Side-chain preferences of a nanobody designed against the toxin RelE

The target was the addiction module toxin RelE from Cyclobacteriaceae.

Target sequence: MKVNVQLSKEAENDVLESFRWYESAKKGLGDEFLERLDFALNVIGENPVAYSFRYKKLVRAYPMNQFPFLILYIVKEGFVDVISIFHTSQNPKVWKKRI

Starting nanobody, numbered sequentially along the chain: QVQLVESGGGLVQPRGSLRLSCAASGFTFMLYAMSWYRQAPGKEREMVSTISFAGGSTNYSDSVKGRFTISRDNAKNTVYLHMNSLKPEDTAVYYCNAPNREDIPWGQGTQVTVSS

This is the structural model for those sequences.
Amino acid sequence: MKVNVQLSKEAENDVLESFRWYESAKKGLGDEFLERLDFALNVIGENPVAYSFRYKKLVRAYPMNQFPFLILYIVKEGFVDVISIFHTSQNPKVWKKRI
Amino acid sequence: QVQLVESGGGLVQPRGSLRLSCAASGFTFMLYAMSWYRQAPGKEREMVSTISFAGGSTNYSDSVKGRFTISRDNAKNTVYLHMNSLKPEDTAVYYCNAPNREDIPWGQGTQVTVSS
């Protein structure tokens, strides 16, 4: 059974920032980023526990293949809470304060 | 102000077609999955179809699968429901909303009536 996957407000802002950055680099690249993210979120919803913990036994990470991002999420009762769309070159403290 | 406005309903003959639209404003539409729901008189509102935010995944209830098609245009902040092969059982008020976002208020809906 597919689990609902929700972006937190902070994760929504992460997506918007990355979208704008990719669009400024090349028109249409932001749309490609969104398509890959959408695919990844659907995969997570199909089996949320398939991906390894990144922080304690709480935060899991899904590595996006074509973009240097991790989708960081917590499995909650009845849904998945995506807390960050994290660029792998950034400081992890960015998302650790969202817990 | 978050707002969802449904349109495109009407009276149609059996086996007819309609295209519903839902215009969204006041939130970042392109980041939300969207669903169509319907409510017949005296019945609970039921989910009809869902589309992921980039459009890569769609789902349909068994009662409409093969007849209805959900789509979206993120540049226009709009989600659509293309309804074909309509039956009297499809008569209802149709609504859009974002599943799992209880903070998005329901619109007024759009009435679809399929003559018997």

All structures and effects described here were computed by a model, and none was measured in the laboratory.

The first variant carried S57G in the nanobody's CDR2 and was predicted to leave binding essentially unchanged. S57 had only grazed the target's N42, and glycine made no lasting contact, so little seemed to depend on this side chain. The starting design remained the baseline, meaning the best design so far, on which each new variant was built.

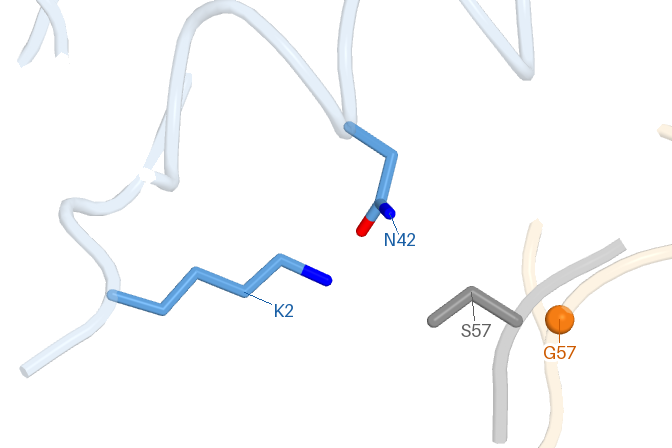
S57G near target residues K2 and N42, with the old side chain in gray, the new one in orange and the target's residues in blue. Throughout, dashed lines are the polar contacts of just the one model drawn; a bond that most other predictions lack is treated as absent in the text.

Y32A, in CDR1, was predicted to boost binding. The tyrosine had rested against the target's helical residue E12 and formed a hydrogen bond with it, whereas alanine had no persistent contact with the target. The contacts therefore did not explain the gain, although removing a bulky ring may have let the neighbouring residues settle more comfortably. The mutation entered the baseline.

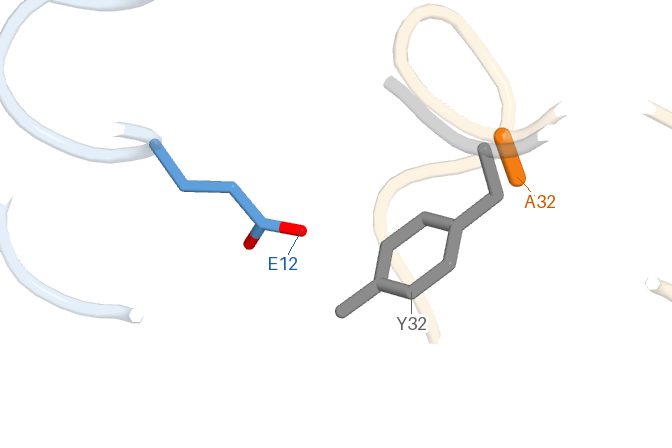
Y32A and target residue E12.

With S52D in CDR2, predicted affinity was far lower. The serine hydroxyl had been hydrogen-bonded to the target's D38, and after the mutation the model could not place the nanobody with confidence. Aspartate would bring one negatively charged carboxylate up against another, making repulsion a likely cause. The baseline kept S52.

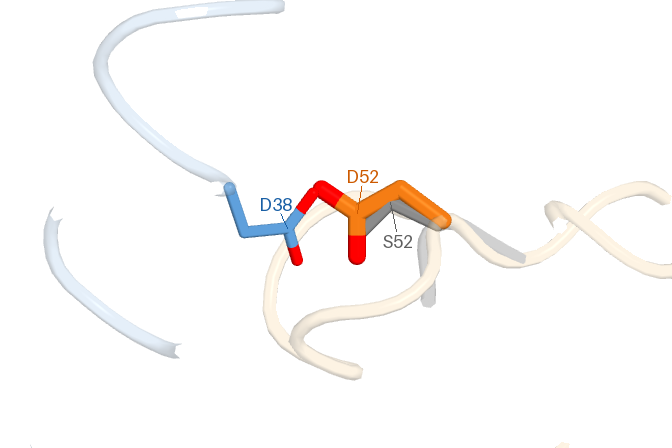
S52D beside target residue D38, with the variant superimposed on the earlier design's pose.

The CDR1 mutation M30I was predicted to be helpful. Methionine had lain against the target's L16, F19 and L34, and isoleucine kept these contacts while adding V15. Its compact, branched side chain plausibly fitted this hydrophobic patch better than the flexible methionine did.

The surroundings also shifted. The nanobody's A54 gained contact with the target's L34, and its framework residue N74 met both F19 and L34. Meanwhile, its T28 and L31 lost contact with the target's L16, and its S52 no longer bonded to D38, which suggested that this hydrogen bond was dispensable. I30 was carried forward.

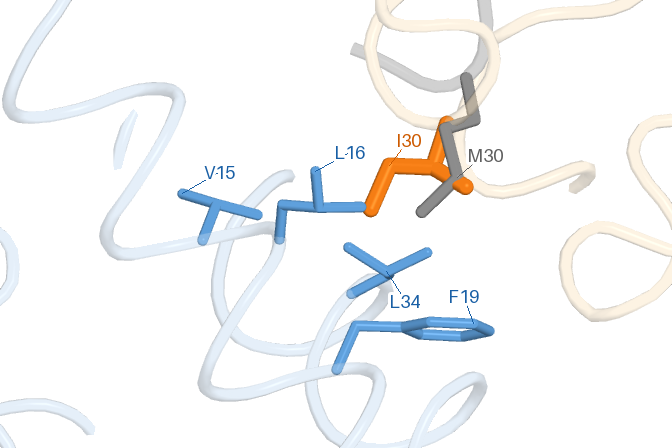
M30I among target residues V15, L16, F19 and L34.

Predicted affinity was about the same with F53W in CDR2. Phenylalanine had contacted the target's L34 and D38, and the larger tryptophan also reached L37 and L41, while the nanobody's N74 lost its contact with L34. The site evidently had room for a bigger, mostly nonpolar ring, but the wider coverage brought no net advantage. F53 stayed in the baseline.

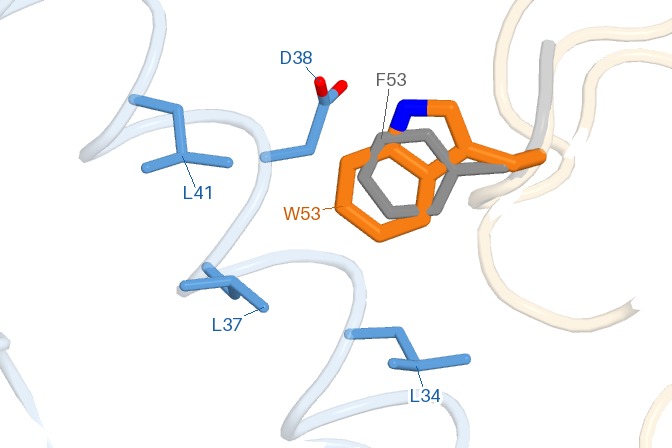
F53W with target residues L34, L37, D38 and L41.

A variant combining F53E with the CDR3 mutation R101S was predicted to diminish binding sharply. Glutamate gave up the phenylalanine's contacts with the target's L34 and D38 and put a negative charge next to the acidic D38. Serine, in turn, lost the salt bridge that R101 had made with the target's E12. A new hydrogen bond from the nanobody's N74 to the target's D31 did not compensate. Either mutation could have contributed to the decline, and neither was kept.

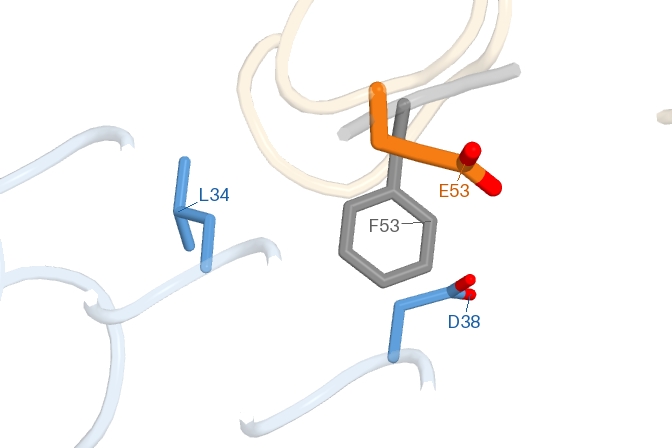
F53E with target residues L34 and D38.

L31W in CDR1 together with A54M in CDR2 was predicted to be very harmful. L31 had sat against the target's E12 and V15, and A54 against its L34, E35 and D38. The variant had no reliable modelled arrangement, so its contacts could not be assessed. Both replacements were larger and may have crowded places where the loops ran close to the target's helices, but their effects could not be separated. The baseline was retained.

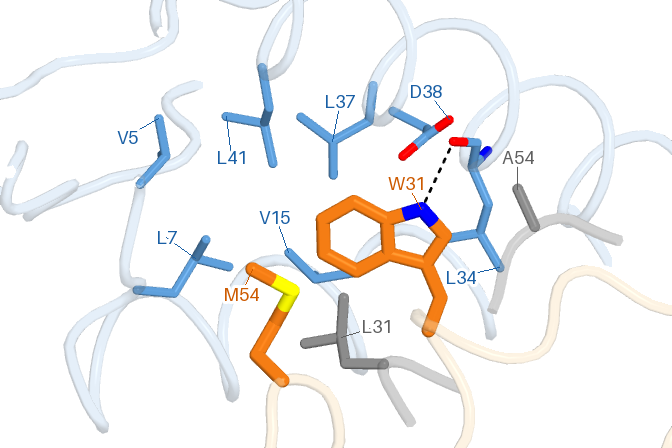
L31W and A54M with nearby target residues, including L7, V15, L34 and D38.

Predicted affinity was lower for the pair I30L and F53L. Of the target residues touched by I30, leucine kept F19 and L34 but lost V15 and L16. At position 53, leucine touched D38 but no longer L34, and elsewhere the nanobody's N74 again bonded to the target's D31. Since both positions remained hydrophobic, the loss probably reflected side-chain shape and reach, although neither mutation could be singled out. The pair was discarded.

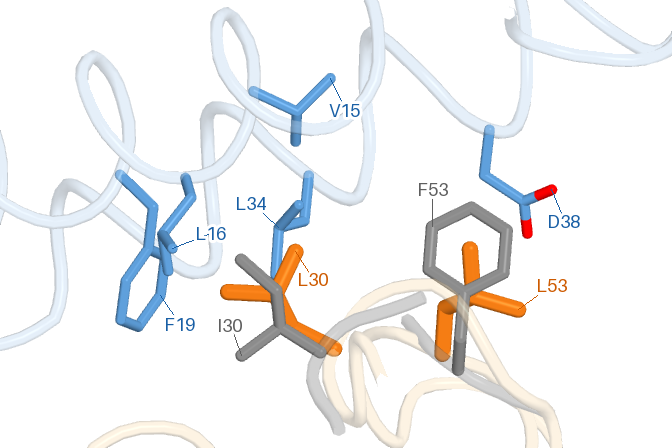
I30L and F53L with target residues V15, L16, F19, L34 and D38.

Introducing L31F and F53S together was predicted to diminish binding severely. The contacts of L31 with the target's E12 and V15, and of F53 with its L34 and D38, gave way to a complex that could not be modelled with confidence. A rigid ring may have fitted poorly at position 31, and a small polar serine may have left the target's L34 poorly covered. The variant could not distinguish these explanations and was set aside.

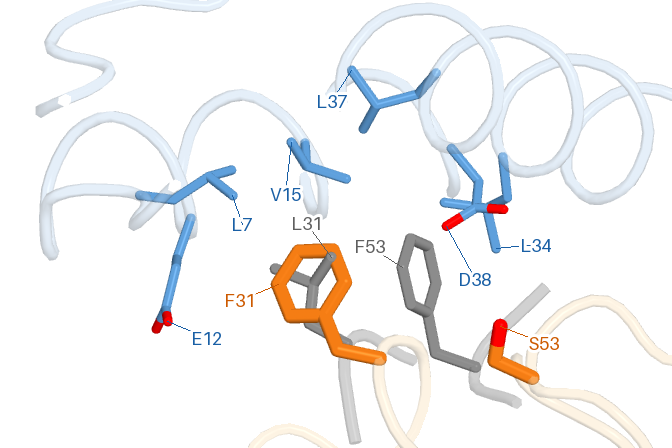
L31F and F53S with target residues L7, E12, V15, L34, L37 and D38.

The combination of I30Q and A54G was predicted to be harmful. Glutamine still met the target's L16, F19 and L34, but it lost V15 and brought a polar amide to a nonpolar surface. Glycine, lacking the alanine's methyl group, only brushed the target's D31, L34 and E35. Hydrogen bonds appeared from the nanobody's G56 backbone to the target's E35 and from its N74 to D31, but apparently did not offset the poorer packing. Both mutations were dropped.

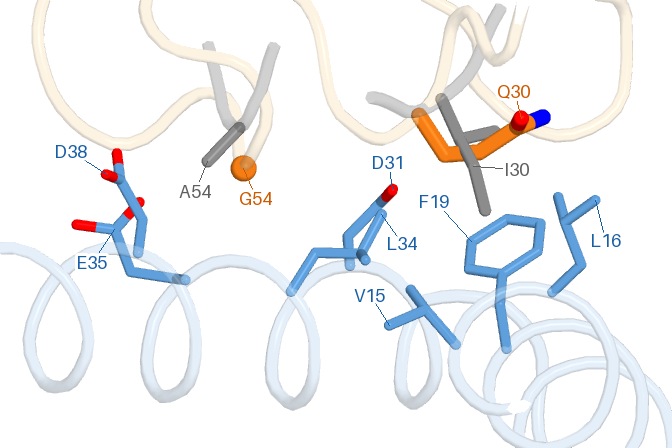
I30Q and A54G with target residues including V15, L16, F19, L34 and E35.

R101K, in CDR3, was predicted to be harmless. Lysine formed a salt bridge with the target's E12 just as arginine had, so the two positively charged side chains appeared interchangeable here. In the absence of a gain, the baseline kept R101.

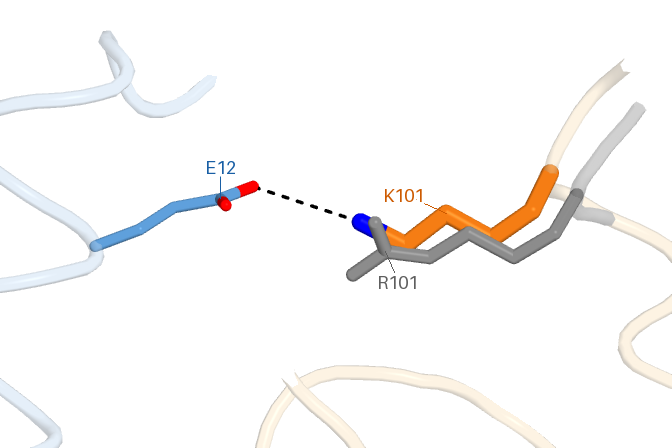
R101K and target residue E12.

When F53Y was paired with A54N, predicted affinity was much lower. Tyrosine stayed against the target's D38 and formed a hydrogen bond with it, but lost the phenylalanine's contact with L34. Asparagine touched the target's L34 and D38 but not E35, and the nanobody's N74 also left L34. The loop may have traded useful nonpolar contact for a less valuable polar one, or the asparagine may have been too large. Neither mutation was adopted.

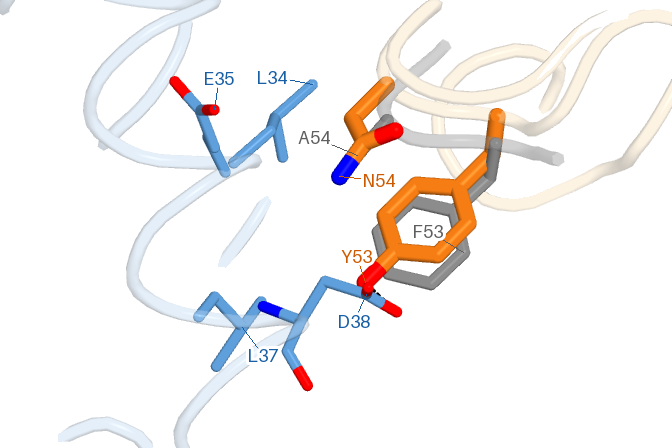
F53Y and A54N with target residues L34, E35, L37 and D38.

F53E on its own was predicted to diminish binding greatly. As before, the phenylalanine's contacts with the target's L34 and D38 were replaced by a carboxylate close to D38, which suggested both charge repulsion and lost hydrophobic cover. The nanobody's N74 exchanged its contact with L34 for a hydrogen bond to the target's D31. F53E was thus sufficient for a large decline, leaving the cost of R101S in the earlier pair unknown. The baseline was unchanged.

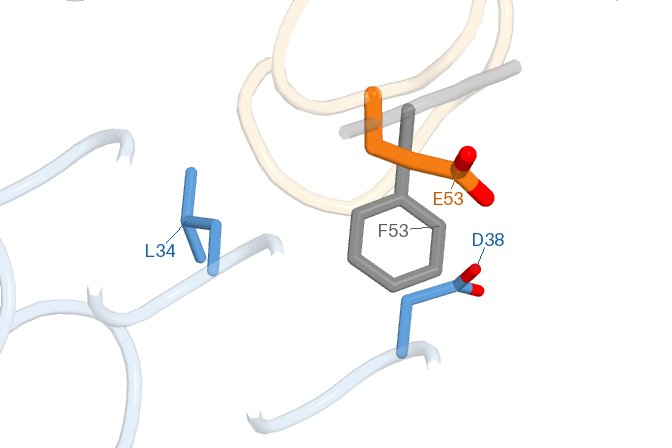
F53E as a single mutation, with target residues L34 and D38.

F53H was predicted to be harmful. Histidine lay against the target's D38 and hydrogen-bonded to it but, unlike phenylalanine, did not contact L34. The nanobody's N74 again moved from the target's L34 to a bond with D31. The resemblance to the tyrosine variant suggested that a polar bond to D38 was a poor substitute for covering L34, even when a ring was preserved. Histidine was not retained.

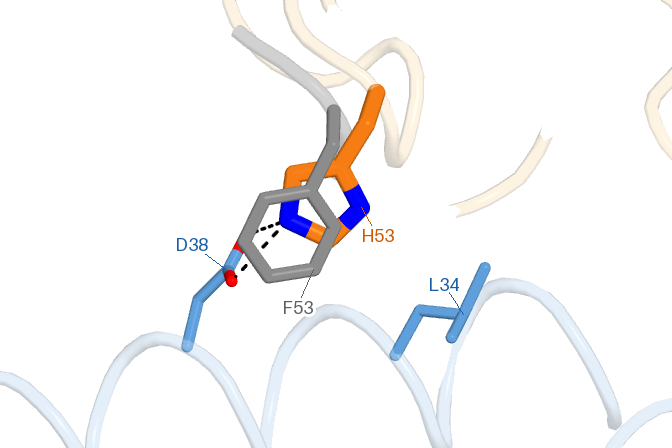
F53H with target residues L34 and D38.

F53M combined with A54S was predicted to boost binding. Methionine kept the phenylalanine's contacts with the target's L34 and D38 and added L37, perhaps because a flexible nonpolar chain could follow the helix surface. Serine, only a little larger than alanine, stayed against the target's L34 and E35 but no longer touched D38. The nanobody's T28 regained the target's L16, and its N74 gave up L34 and bonded to D31.

Added contact with L37 was unlikely to be the whole explanation, since tryptophan had reached it without benefit, and the N74 bond had also appeared in several poorer variants. The gain could be assigned only to the two mutations together, and both entered the baseline.

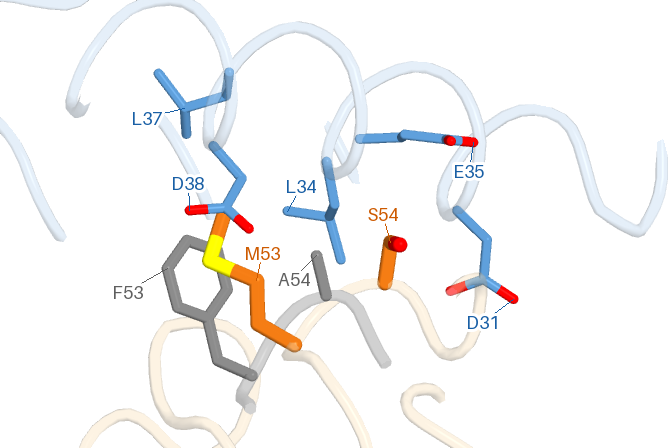
F53M and A54S with target residues D31, L34, E35, L37 and D38.

For T28V with I30L, both in CDR1, predicted affinity was lower. In the new baseline, T28 touched the target's L16 and hydrogen-bonded to its E12. Valine, similar in shape but without a hydroxyl, touched both residues but could not make that bond. Leucine at position 30 met the same target residues that isoleucine now did, namely L16, F19 and L34. The missing hydrogen bond was the more visible change, but I30L had now appeared in two poorer variants, and a subtler misfit remained possible. The baseline kept T28 and I30.

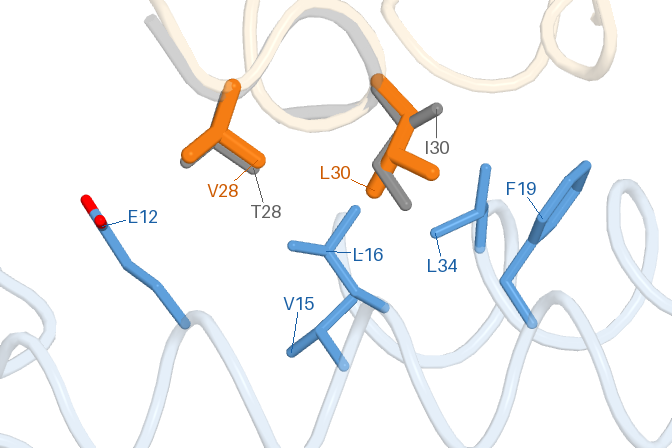
T28V and I30L with target residues E12, V15, L16, F19 and L34.

The CDR2 mutation S54R was predicted to be strongly harmful. Arginine left the serine's contacts with the target's L34 and E35, lying instead against D38 and forming a salt bridge with it. At the same time, the nanobody's M53 lost the target's L34 and L37, and its T28 lost L16. The long side chain appeared to gain its charge pairing at the cost of dislodging the hydrophobic contacts, and it was rejected.

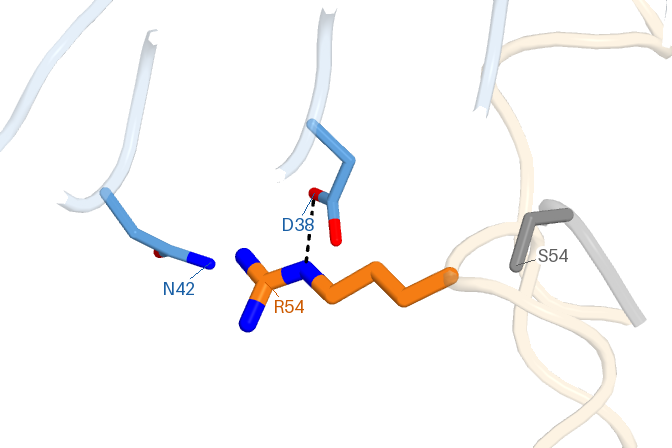
S54R with target residues D38 and N42, with the previous nanobody superimposed on the new pose.

T58P, also in CDR2, was predicted to be harmless. Neither threonine nor proline made a sustained contact with the target, and the backbone seemed to tolerate proline's restricted geometry. The baseline kept the threonine.

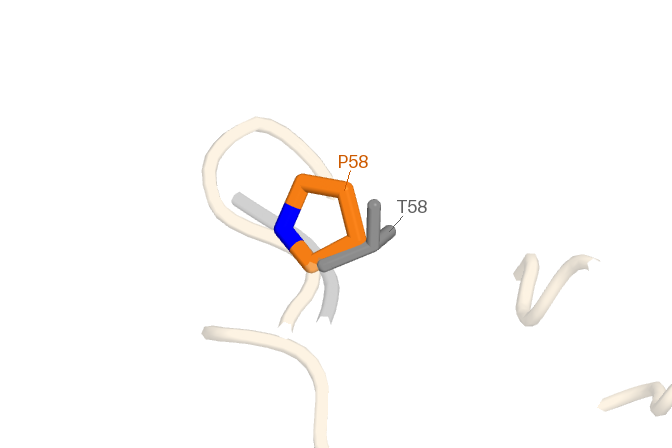
T58P, with no target residue near enough to be drawn.

With S54D, predicted affinity was far lower. Serine had rested against the target's L34 and E35, whereas the aspartate variant could not be positioned reliably. Its negative charge would lie among the target's D31, E35 and D38, so repulsion was a reasonable inference, perhaps compounded by the larger side chain. S54 was retained.

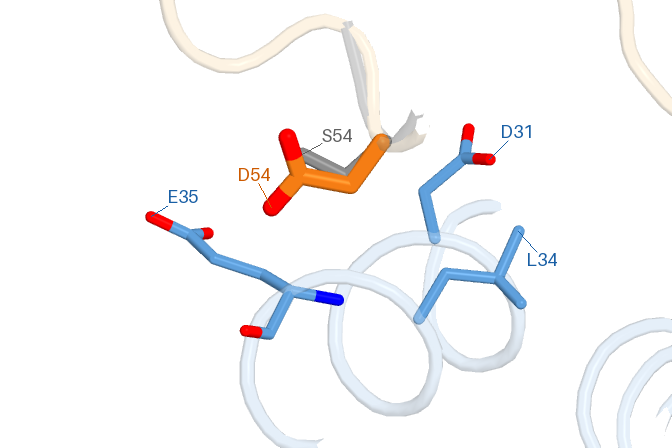
S54D near target residues D31, L34 and E35, with the variant superimposed on the earlier design's pose.

The best design overall was therefore the one carrying M30I, Y32A, F53M and A54S. Its predicted affinity was much higher than that of the starting nanobody, and its interface was modelled with confidence.

Final sequence: QVQLVESGGGLVQPRGSLRLSCAASGFTFILAAMSWYRQAPGKEREMVSTISMSGGSTNYSDSVKGRFTISRDNAKNTVYLHMNSLKPEDTAVYYCNAPNREDIPWGQGTQVTVSS

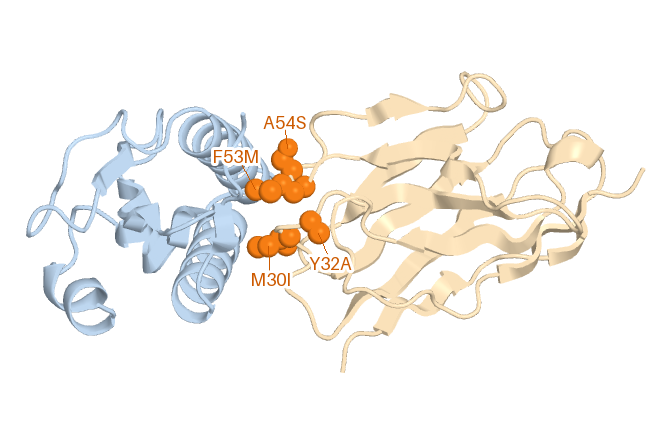
The final complex, with the target in pale blue, the nanobody in pale orange and the side chains that differ from the start as orange spheres.

Taken together, the predictions favored a binder that covered the target's hydrophobic helical surface while accommodating the acidic residues around it. In CDR1, isoleucine was preferred at position 30, against the target's L16, F19 and L34. Leucine at 31 met the target's L7, E12 and V15, and threonine at 28 touched L16 and bonded to E12, although replacements at these two positions were tested only in pairs. Alanine was preferred to tyrosine at 32. In CDR2, position 53 called for a largely nonpolar side chain able to reach the target's L34, such as phenylalanine, tryptophan or methionine, and position 54 for a small one, alanine or serine. Methionine with serine was the best combination tried. The framework's N74 completed the interface at the target's F19 and D31, while the nanobody's positions 57 and 58 tolerated the mutations tried and position 101 accepted arginine or lysine.

The predictions argued most clearly against negative charge at binder positions 52, 53 and 54, near the target's E35 and D38. They also disfavored bulk at 54 and, less certainly, aromatic rings at 31. Above all, they favored preserving the CDR2 loop's hydrophobic contact with the target's L34 over trading it for a hydrogen bond or salt bridge to D38.